Thioredoxin minibinder: step-by-step design notes

The target was thioredoxin from Myroides, a small redox protein. The binder was a minibinder of 84 residues folded into three helices. Every structure and every outcome on this page is a computed prediction; nothing here was measured.

Target sequence: MEEFIDFDNLKRPVLVQFYADWCTPCRTLSGIIDHIEEDIEAKVDLIRANIDQCKDLKEEFFVRSVPTMILLNKQGDIYWRQTGVVAPQEIMKHVWQVDKE
Starting binder sequence: SEEEEEEFRELKRIRAILNGEDKSSGATSKQIMEMARELGNRIARRALEQGEMNQEVKAMILLAQVLYKRAKRIYERELAEAQQ

The two are predicted to dock like this:
Amino acid sequence: MEEFIDFDNLKRPVLVQFYADWCTPCRTLSGIIDHIEEDIEAKVDLIRANIDQCKDLKEEFFVRSVPTMILLNKQGDIYWRQTGVVAPQEIMKHVWQVDKE
Amino acid sequence: SEEEEEEFRELKRIRAILNGEDKSSGATSKQIMEMARELGNRIARRALEQGEMNQEVKAMILLAQVLYKRAKRIYERELAEAQQ
């Protein structure tokens, strides 16, 4: 009744893109993610986290550099972590596989 | 906004308690679980009522979920130890 969120499990896996406004490679990754956003959202929730606005979240995942992506399974465990820019095919490979295990 | 800044401060306080950086509260792990859950629900309710489920709000909700699970893990460990 009072709960809007299932705190024990995520409804879907979550892909988190950690970025900063001062980070030039982050813009490249954002462009890649923008291009495949519908395909990502078909399978997982996408969150774009500005590390200067929510520093606590990056610290919880031990993110020390940007850009970094963290893909969480439905249990909230890290399935995939990637620092740097990668091809859209590499992102979709992990997005497609995260719930099959 | 002022509401988002207050919510960030509340999230930061919960984290500080879990990290052992704020020992003044006396909150149990179960109470911290409930604090994180209540806060996450309050953030989500505000965002839905204001039509503002943006990326910052989503990040804050995820943080609340993460802190809840940390507190729950501590609570479950404490229960298991108490049964020995």

The starting design sat across two neighbouring parts of the target: an N-terminal stretch around Ile5, Phe7 and Asp8, and an acidic helix carrying Asp56, Glu59 and Glu60. Helix 1 of the binder faced that acidic helix, with Arg15 forming salt bridges to all three acids and Lys12 forming one to Asp56. Helix 2 lay over the N-terminal stretch, where Arg37 packed on Phe7, Ala44 on Ile5 and Arg45 on Phe4. Helix 3 ran between the two and did most of the work. Its Leu62 filled a greasy patch made by the target's Ile47, Leu57 and Leu72, while Gln55 bonded to the backbone of Arg48, Tyr68 and Lys72 reached Asp8, and Arg70 paired with Glu60.

Each step below tried one or more swaps on the running best, which at first was this starting design.

Step 1. The swaps were Arg15Gln + Ala59Phe. Arg15, on helix 1, held the target's Asp56, Glu59 and Glu60 through salt bridges. Ala59, on helix 3, only grazed Ile47, Ala49 and Leu57. Versus the running best, the Arg15Gln + Ala59Phe variant was probably the weaker binder, by a wide margin, so the starting design stayed. The model could not place the new complex reliably, so there were no new contacts to read. Gln carries no charge and cannot replace the salt bridges, which may be part of the reason, but the bulky Phe59 came in at the same time.

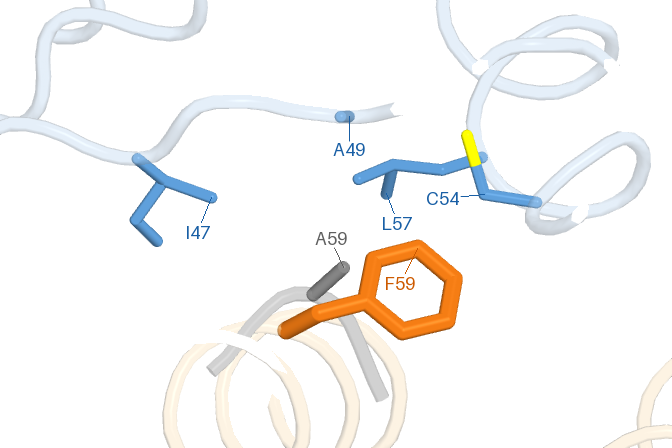
Binder swap Ala59Phe, with the old side chain in gray, the new one in orange and the target's Ile47, Ala49, Cys54 and Leu57 in blue. Each close-up shows one of several predicted models, with close polar atoms joined by dashes; the discussion ignores those that don't recur across predictions.

Step 2. The swaps were Arg15Lys + Glu56Lys + Ile61Leu. Arg15 was the same acid-binding residue as before, Glu56 lightly touched the target's Gln53, and Ile61 packed on Ile5. As a result of the three swaps, predicted affinity toward the target was neither gained nor lost, and none was carried forward. Lys15 kept its salt bridges to Asp56 and Glu59 but not the one to Glu60. Leu61 still covered Ile5, and Lys56 touched no more than Glu56 had. The likely reason is that positive charge and greasy character were both preserved where they mattered.

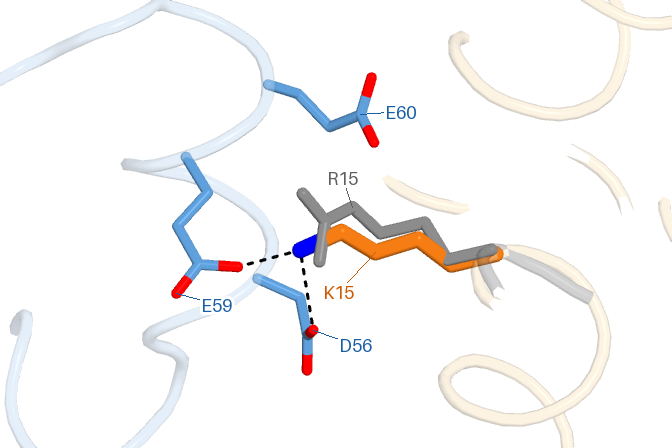
Binder swap Arg15Lys beside the target's Asp56, Glu59 and Glu60.

Step 3. The swaps were Ile61Met + Leu67Gln. Ile61 packed on the target's Ile5, and Leu67, further along helix 3, brushed Glu60. Affinity of the binder following these swaps, with the running best as reference, was predicted to decrease sharply, and the starting design stayed. Met61 still sat on Ile5, but Gln67 made no steady contact. Helix 1 also lost ground: Phe8 left Cys54, Lys12 lost its salt bridge to Asp56, and Arg15 no longer packed on Glu60. Those losses fit the result, though the two swaps cannot be separated.

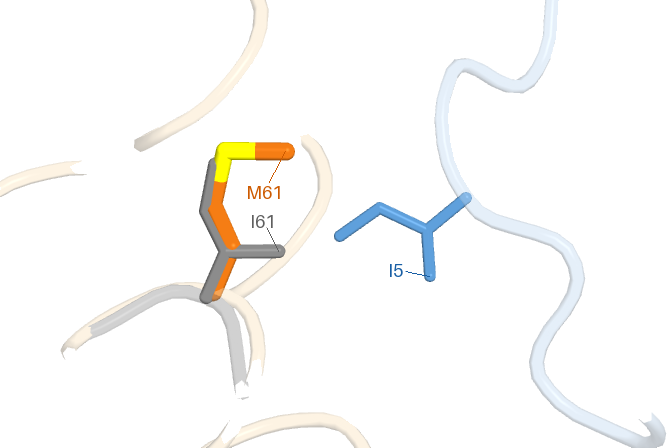
Binder swap Ile61Met beside the target's Ile5.

Step 4. The swaps were Arg45Trp + Lys58Asp. Arg45, on helix 2, packed on the target's Phe4, and Lys58, on helix 3, laid its chain on Ile47. The binder was changed by both at once, and what followed for binding was a large predicted impairment. Neither swap was kept. No reliable placement came out of the model, so the contacts cannot explain the drop. One possible factor is that Asp58 is short and charged, a poor partner for greasy Ile47.

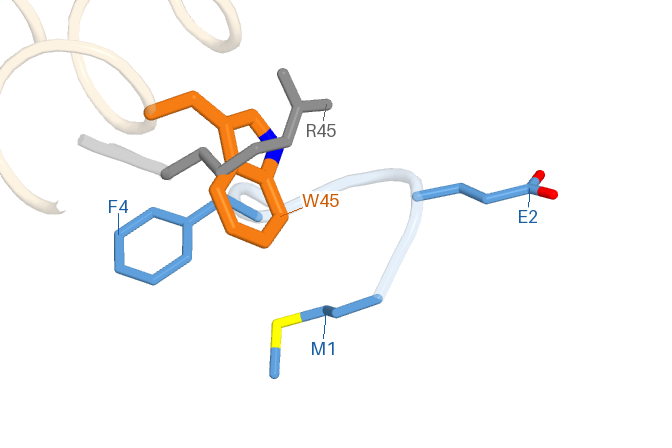
Binder swap Arg45Trp near the target's Met1, Glu2 and Phe4.

Step 5. The swaps were Ala36Glu + Lys69Tyr. Ala36 grazed the target's Phe7 from helix 2, while the Lys69 side chain hydrogen-bonded to the backbone of Asp8 and Gln75. With these swaps, the binder appeared, by prediction, to bind the target less tightly, and the running best did not change. Tyr69 found new partners, packing on Asn9, Leu10 and Gly76 and bonding to the backbone of Leu10, but both of the old bonds were gone. Lys12 and Phe8 lost their contacts too. The new packing probably did not repay what was given up.

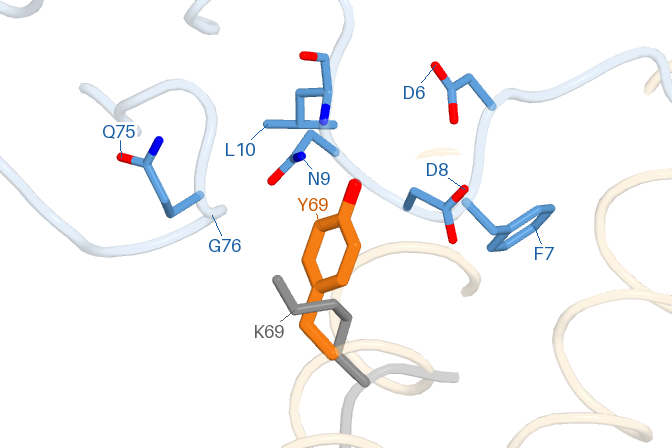
Binder swap Lys69Tyr among the target's Phe7, Asp8, Leu10, Gln75 and Gly76.

Step 6. The swaps were Leu62Phe + Val66Leu, both on helix 3. Leu62 packed on the target's Ile47, Leu57 and Leu72, and Val66 on Glu60 and Phe61. Leu62Phe + Val66Leu on the binder: predicted binding well down vs. the running best, so neither was kept. Phe62 actually touched more of the target, adding Val14, Val16 and Phe61, while Leu66 kept Phe61 but lost Glu60. The contact list does not explain so large a drop; a ring too big for the pocket is one guess.

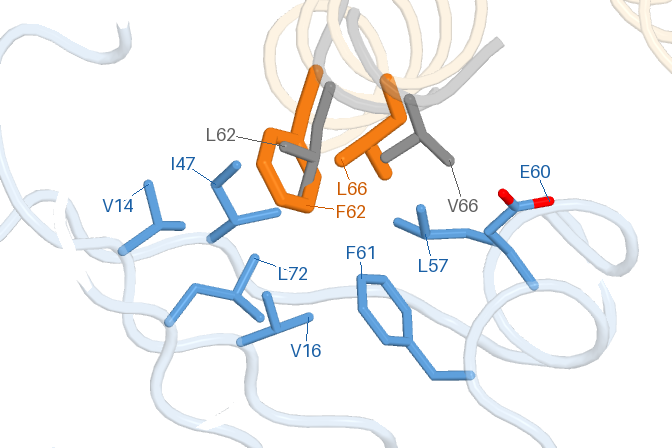
Binder swaps Leu62Phe and Val66Leu against the target's Ile47, Leu57, Phe61 and Leu72.

Step 7. The swaps were Ala36Ser + Tyr68Arg. Ala36 grazed the target's Phe7; Tyr68, on helix 3, packed on Phe7 and hydrogen-bonded to Asp8. Versus the running best, the variant was probably an equally good binder, and the starting design stayed in place. Arg68 still packed on Phe7, traded the bond to Asp8 for a salt bridge, and bonded to the backbone of Phe7. Ser36 changed little. Arg and Tyr can both cover an aromatic ring and satisfy an acid, which probably explains the tie.

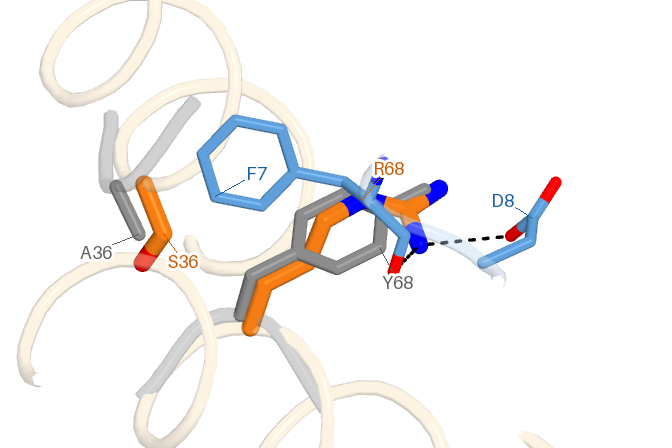
Binder swaps Tyr68Arg and Ala36Ser beside the target's Phe7 and Asp8.

Step 8. The swaps were Ala44Lys + Glu56Leu. Ala44, on helix 2, packed on the target's Ile5, and Glu56 lightly touched Gln53. As a result of the two swaps, affinity toward the target was predicted to be gained, and both were carried forward into a new running best. Lys44 still packed on Ile5, Leu56 grazed Gln53 and Cys54, and Phe8 let go of Cys54. The listed contacts hardly changed, so the reason is unclear; a positive charge near the target's Glu2 and Glu3 may have helped.

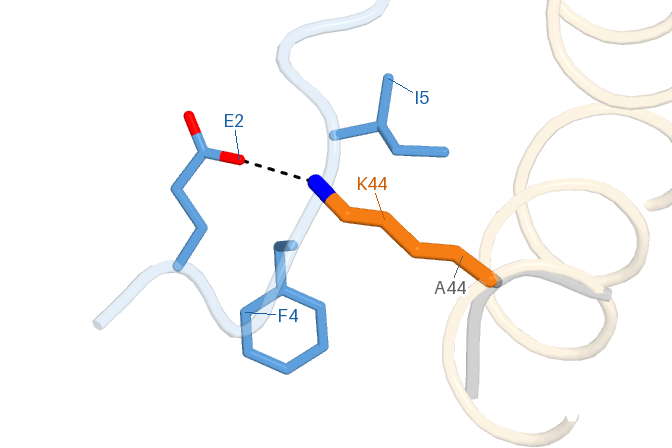
Binder swap Ala44Lys near the target's Glu2, Phe4 and Ile5.

Step 9. The swaps were Gln55Asp + Gln65Ile, both on helix 3. The Gln55 side chain bonded to the backbone of the target's Arg48 and packed on that residue, while Gln65 packed on Ile5 and Phe7. Affinity of the binder following these swaps, with the running best as reference, was predicted to increase, and both were kept. Asp55 preserved the contacts with Arg48. Ile65 held Ile5 and Phe7 and added Leu10, and Asn41 now packed on Phe7. A greasy side chain probably suits this greasy patch better than Gln did, although Asp55 may have contributed.

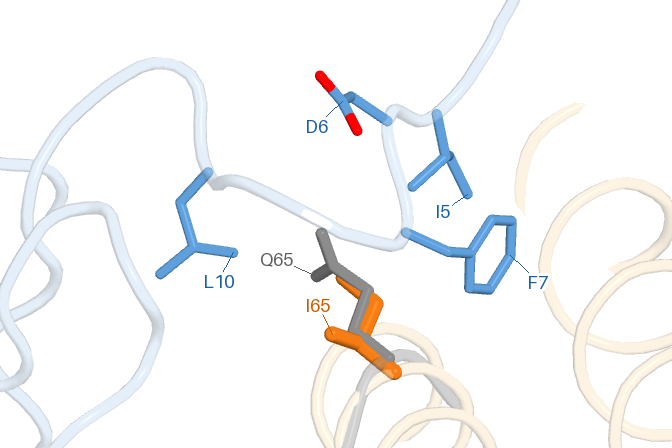
Binder swap Gln65Ile among the target's Ile5, Asp6, Phe7 and Leu10.

Step 10. The swaps were Lys44Arg + Asp55Pro + Leu63Met. Lys44 packed on the target's Ile5, Asp55 held Arg48, and Leu63 packed on Asp56 and Leu57. The binder was changed at all three places, and what followed for binding was a severe predicted impairment. The running best stayed. Arg44 reached Phe4 as well as Ile5, and Met63 added Glu60, but Pro55 only grazed Arg48. Pro has no side-chain group to replace the lost hydrogen bond, and it tends to disturb helices, so it is a likely contributor.

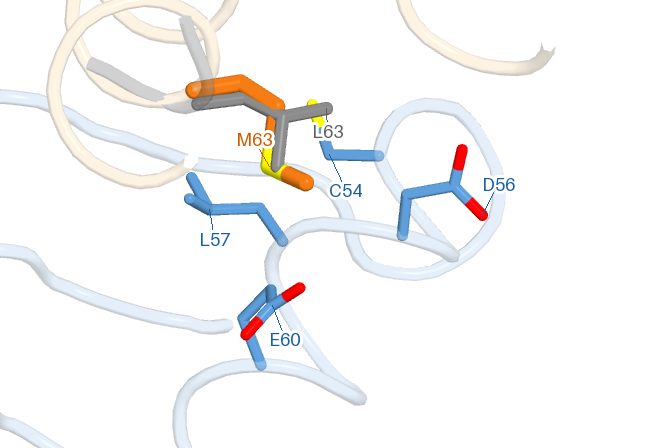
Binder swap Leu63Met beside the target's Cys54, Asp56, Leu57 and Glu60.

Step 11. The swaps were Lys12Arg + Leu63Glu + Leu67Tyr. Lys12 made a salt bridge to the target's Asp56, Leu63 packed on Asp56 and Leu57, and Leu67 brushed Glu60. With these swaps, the binder appeared, by prediction, to bind the target just as tightly, and none was carried forward. Arg12 merely grazed Asp56, and Glu63 put a like charge close to it, but Tyr67 packed on Glu60. That gain may have offset the losses.

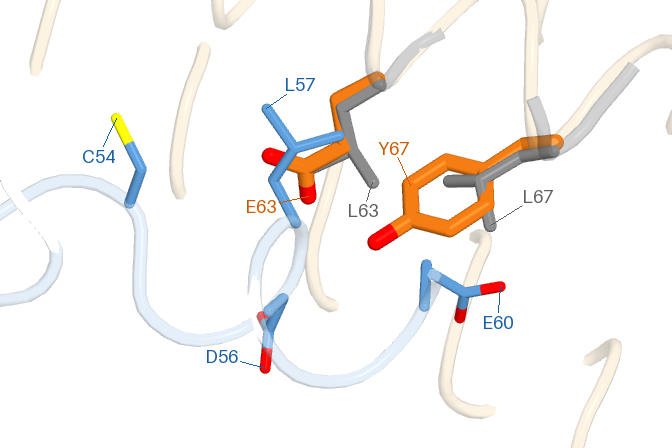
Binder swaps Leu63Glu and Leu67Tyr beside the target's Asp56, Leu57 and Glu60.

Step 12. The swaps were Arg37Glu + Arg70Gln. Arg37, on helix 2, packed on the target's Phe7, and Arg70, on helix 3, formed a salt bridge with Glu60. Arg37Glu + Arg70Gln on the binder: predicted binding far down vs. the running best, which was left unchanged. Glu37 still lay on Phe7, and Gln70 kept only a hydrogen bond to Glu60. Losing two positive charges against an acidic target is the probable cause, with the shares unknown.

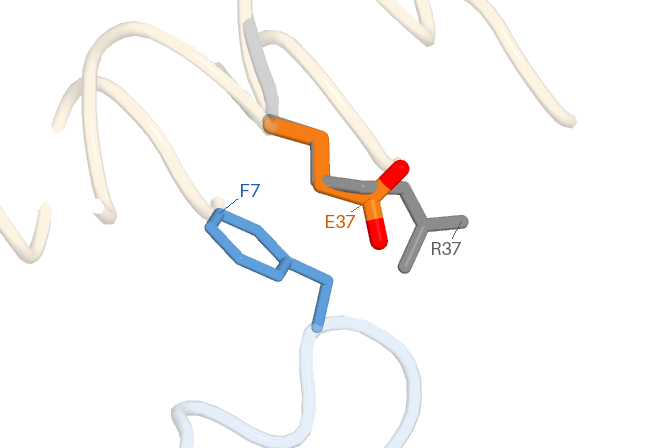
Binder swap Arg37Glu beside the target's Phe7.

Step 13. The swaps were Arg15Asn + Lys44Arg + Asp55Glu. Arg15 held the target's three helix acids, Lys44 packed on Ile5, and Asp55 held Arg48. Versus the running best, the variant was probably much the weaker binder, and it was set aside. Asn15 only skimmed Asp56 and Glu60. Arg44 packed on Glu3 and Ile5, and Glu55 bonded to Tyr19 instead of the Arg48 backbone. The short, neutral Asn cannot form the lost salt bridges, which probably mattered.

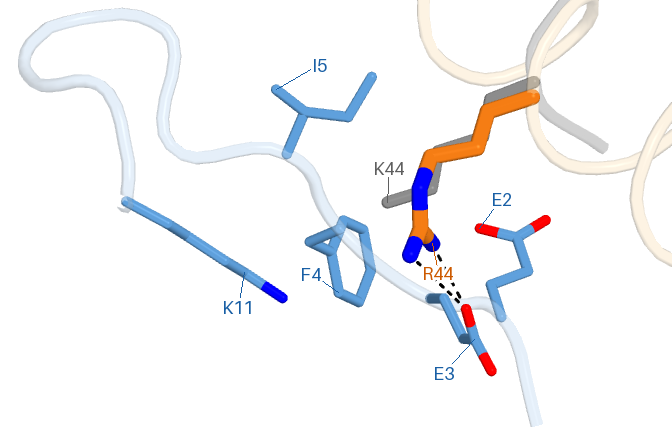
Binder swap Lys44Arg near the target's Glu2, Glu3, Phe4 and Ile5.

Step 14. The swaps were Leu67Ile + Lys69Thr. Leu67 brushed the target's Glu60, and Lys69 bonded to the backbone of Asp8 and Gln75. As a result of these swaps, affinity toward the target was predicted to be lost, and heavily, so the running best stood. Neither new residue made steady contact, and Asp55 dropped its bond to the Arg48 backbone. Thr is probably too short to reach where Lys did.

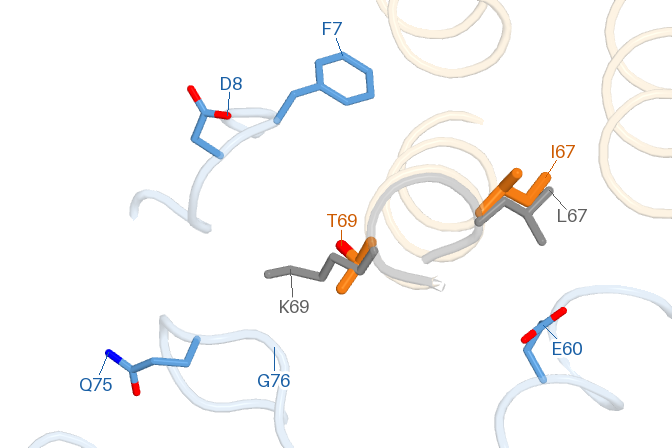
Binder swaps Lys69Thr and Leu67Ile near the target's Asp8, Glu60 and Gln75.

Step 15. The swaps were Asp55Tyr + Lys58Phe + Leu62Phe. Asp55 held the target's Arg48, Lys58 packed on Ile47, and Leu62 filled the patch of Ile47, Leu57 and Leu72. Affinity of the binder following these swaps, with the running best as reference, was predicted to decrease greatly, and none was kept. Tyr55 packed on Arg48 without the backbone bond, Phe58 barely met Ile47, and Phe62 again touched extra residues. Three large rings in one region may simply have been too much bulk.

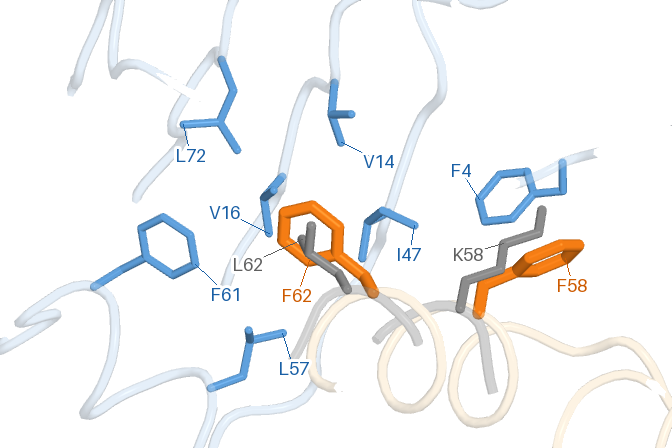
Binder swaps Leu62Phe and Lys58Phe against the target's Phe4, Ile47, Leu57, Phe61 and Leu72.

Step 16. The swaps were Asn41Tyr + Leu67Arg + Arg70Lys. Asn41, on helix 2, packed on the target's Phe7, Leu67 brushed Glu60, and Arg70 paired with Glu60. The binder was changed at all three, and what followed for binding was a large predicted impairment, so the running best remained. Tyr41 spread over Phe4, Ile5 and Phe7, and Arg67 made salt bridges to Asp56 and Glu60. Lys70, however, lost the target, and Lys12 and Arg15 loosened. The new contacts probably displaced older ones rather than adding to them.

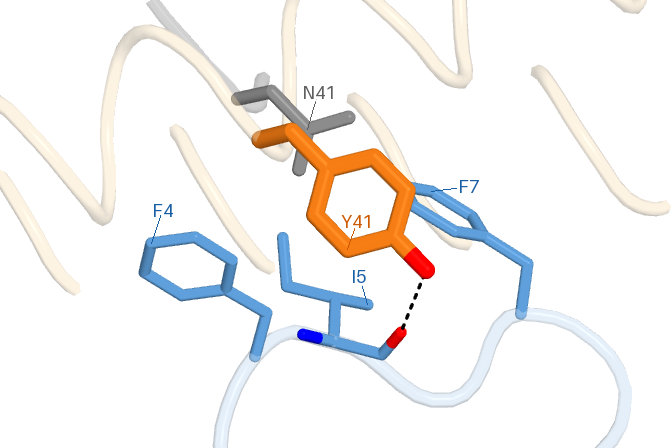
Binder swap Asn41Tyr over the target's Phe4, Ile5 and Phe7.

Step 17. The swaps were Leu67Val + Tyr68Phe. Leu67 brushed the target's Glu60, and Tyr68 packed on Phe7 and hydrogen-bonded to Asp8. With these swaps, the binder appeared, by prediction, to bind the target less tightly, and neither was kept. Phe68 stayed on Phe7 and Val67 still grazed Glu60, but the bond to Asp8 was gone. Phe lacks the hydroxyl group that Tyr has, which is the likeliest reason.

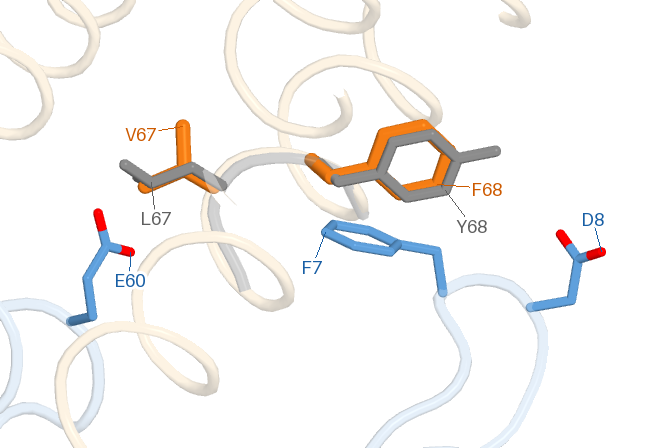
Binder swaps Tyr68Phe and Leu67Val near the target's Phe7, Asp8 and Glu60.

Step 18. The swaps were Glu4Ile + Phe8Gln + Lys44His. Glu4, near the start of helix 1, had no steady contact, Phe8 packed on the target's Cys54, and Lys44 packed on Ile5. Glu4Ile + Phe8Gln + Lys44His on the binder: predicted binding up vs. the running best, and all three were carried forward. The Gln8 side chain bonded to the backbone of Gln53, and His44 packed on Glu3, Phe4 and Ile5. Ile4 still touched nothing steadily. The wider reach of His44 and the new bond from Gln8 probably helped, in unknown shares.

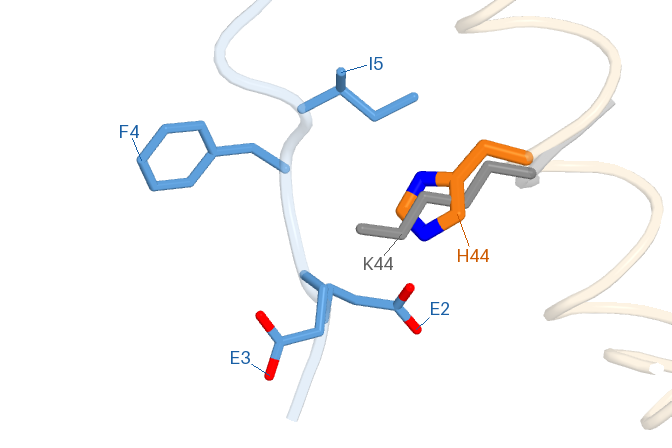
Binder swap Lys44His among the target's Glu2, Glu3, Phe4 and Ile5.

The step 18 design was the overall best, predicted to bind far better than the start. It differed from it by Glu4Ile, Phe8Gln, Ala44His, Gln55Asp, Glu56Leu and Gln65Ile.

Final binder sequence: SEEIEEEQRELKRIRAILNGEDKSSGATSKQIMEMARELGNRIHRRALEQGEMNDLVKAMILLAIVLYKRAKRIYERELAEAQQ

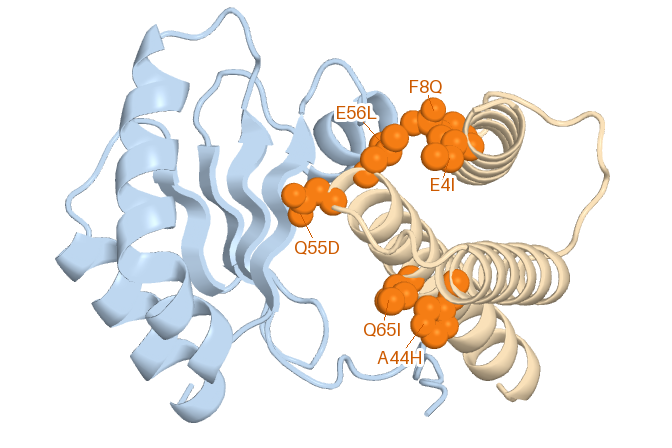
The whole final complex, with the target in pale blue, the binder in pale orange and the side chains that differ from the start as orange spheres.

What this target wants from a binder, as far as the predictions go, is positive charge facing its acidic helix and a snug greasy strip beside it. They favor a long, positive residue at 15, where Lys held level but variants with Gln or Asn fell far behind. They also favor Arg at 70, opposite Glu60, and Lys at 69, whose reach to the backbone of Asp8 and Gln75 neither Tyr nor Thr reproduced. Position 68 should cover Phe7 and also satisfy Asp8, as Tyr and Arg did and Phe did not.

For the greasy contacts, they favor Leu at 62, since both variants with Phe there did much worse despite touching more, and Ile at 65 over Ile5, Phe7 and Leu10. Position 44 can carry a larger side chain over Ile5, with His in the best design. At 55, Asp kept the bond to the Arg48 backbone, while variants with Pro, Glu or Tyr lost it and fell. Things to avoid are lost positive charge, added bulk in the Leu62 region, and counting contacts as if more were always better. Most swaps were tried in company, so these lessons are leads, not proofs.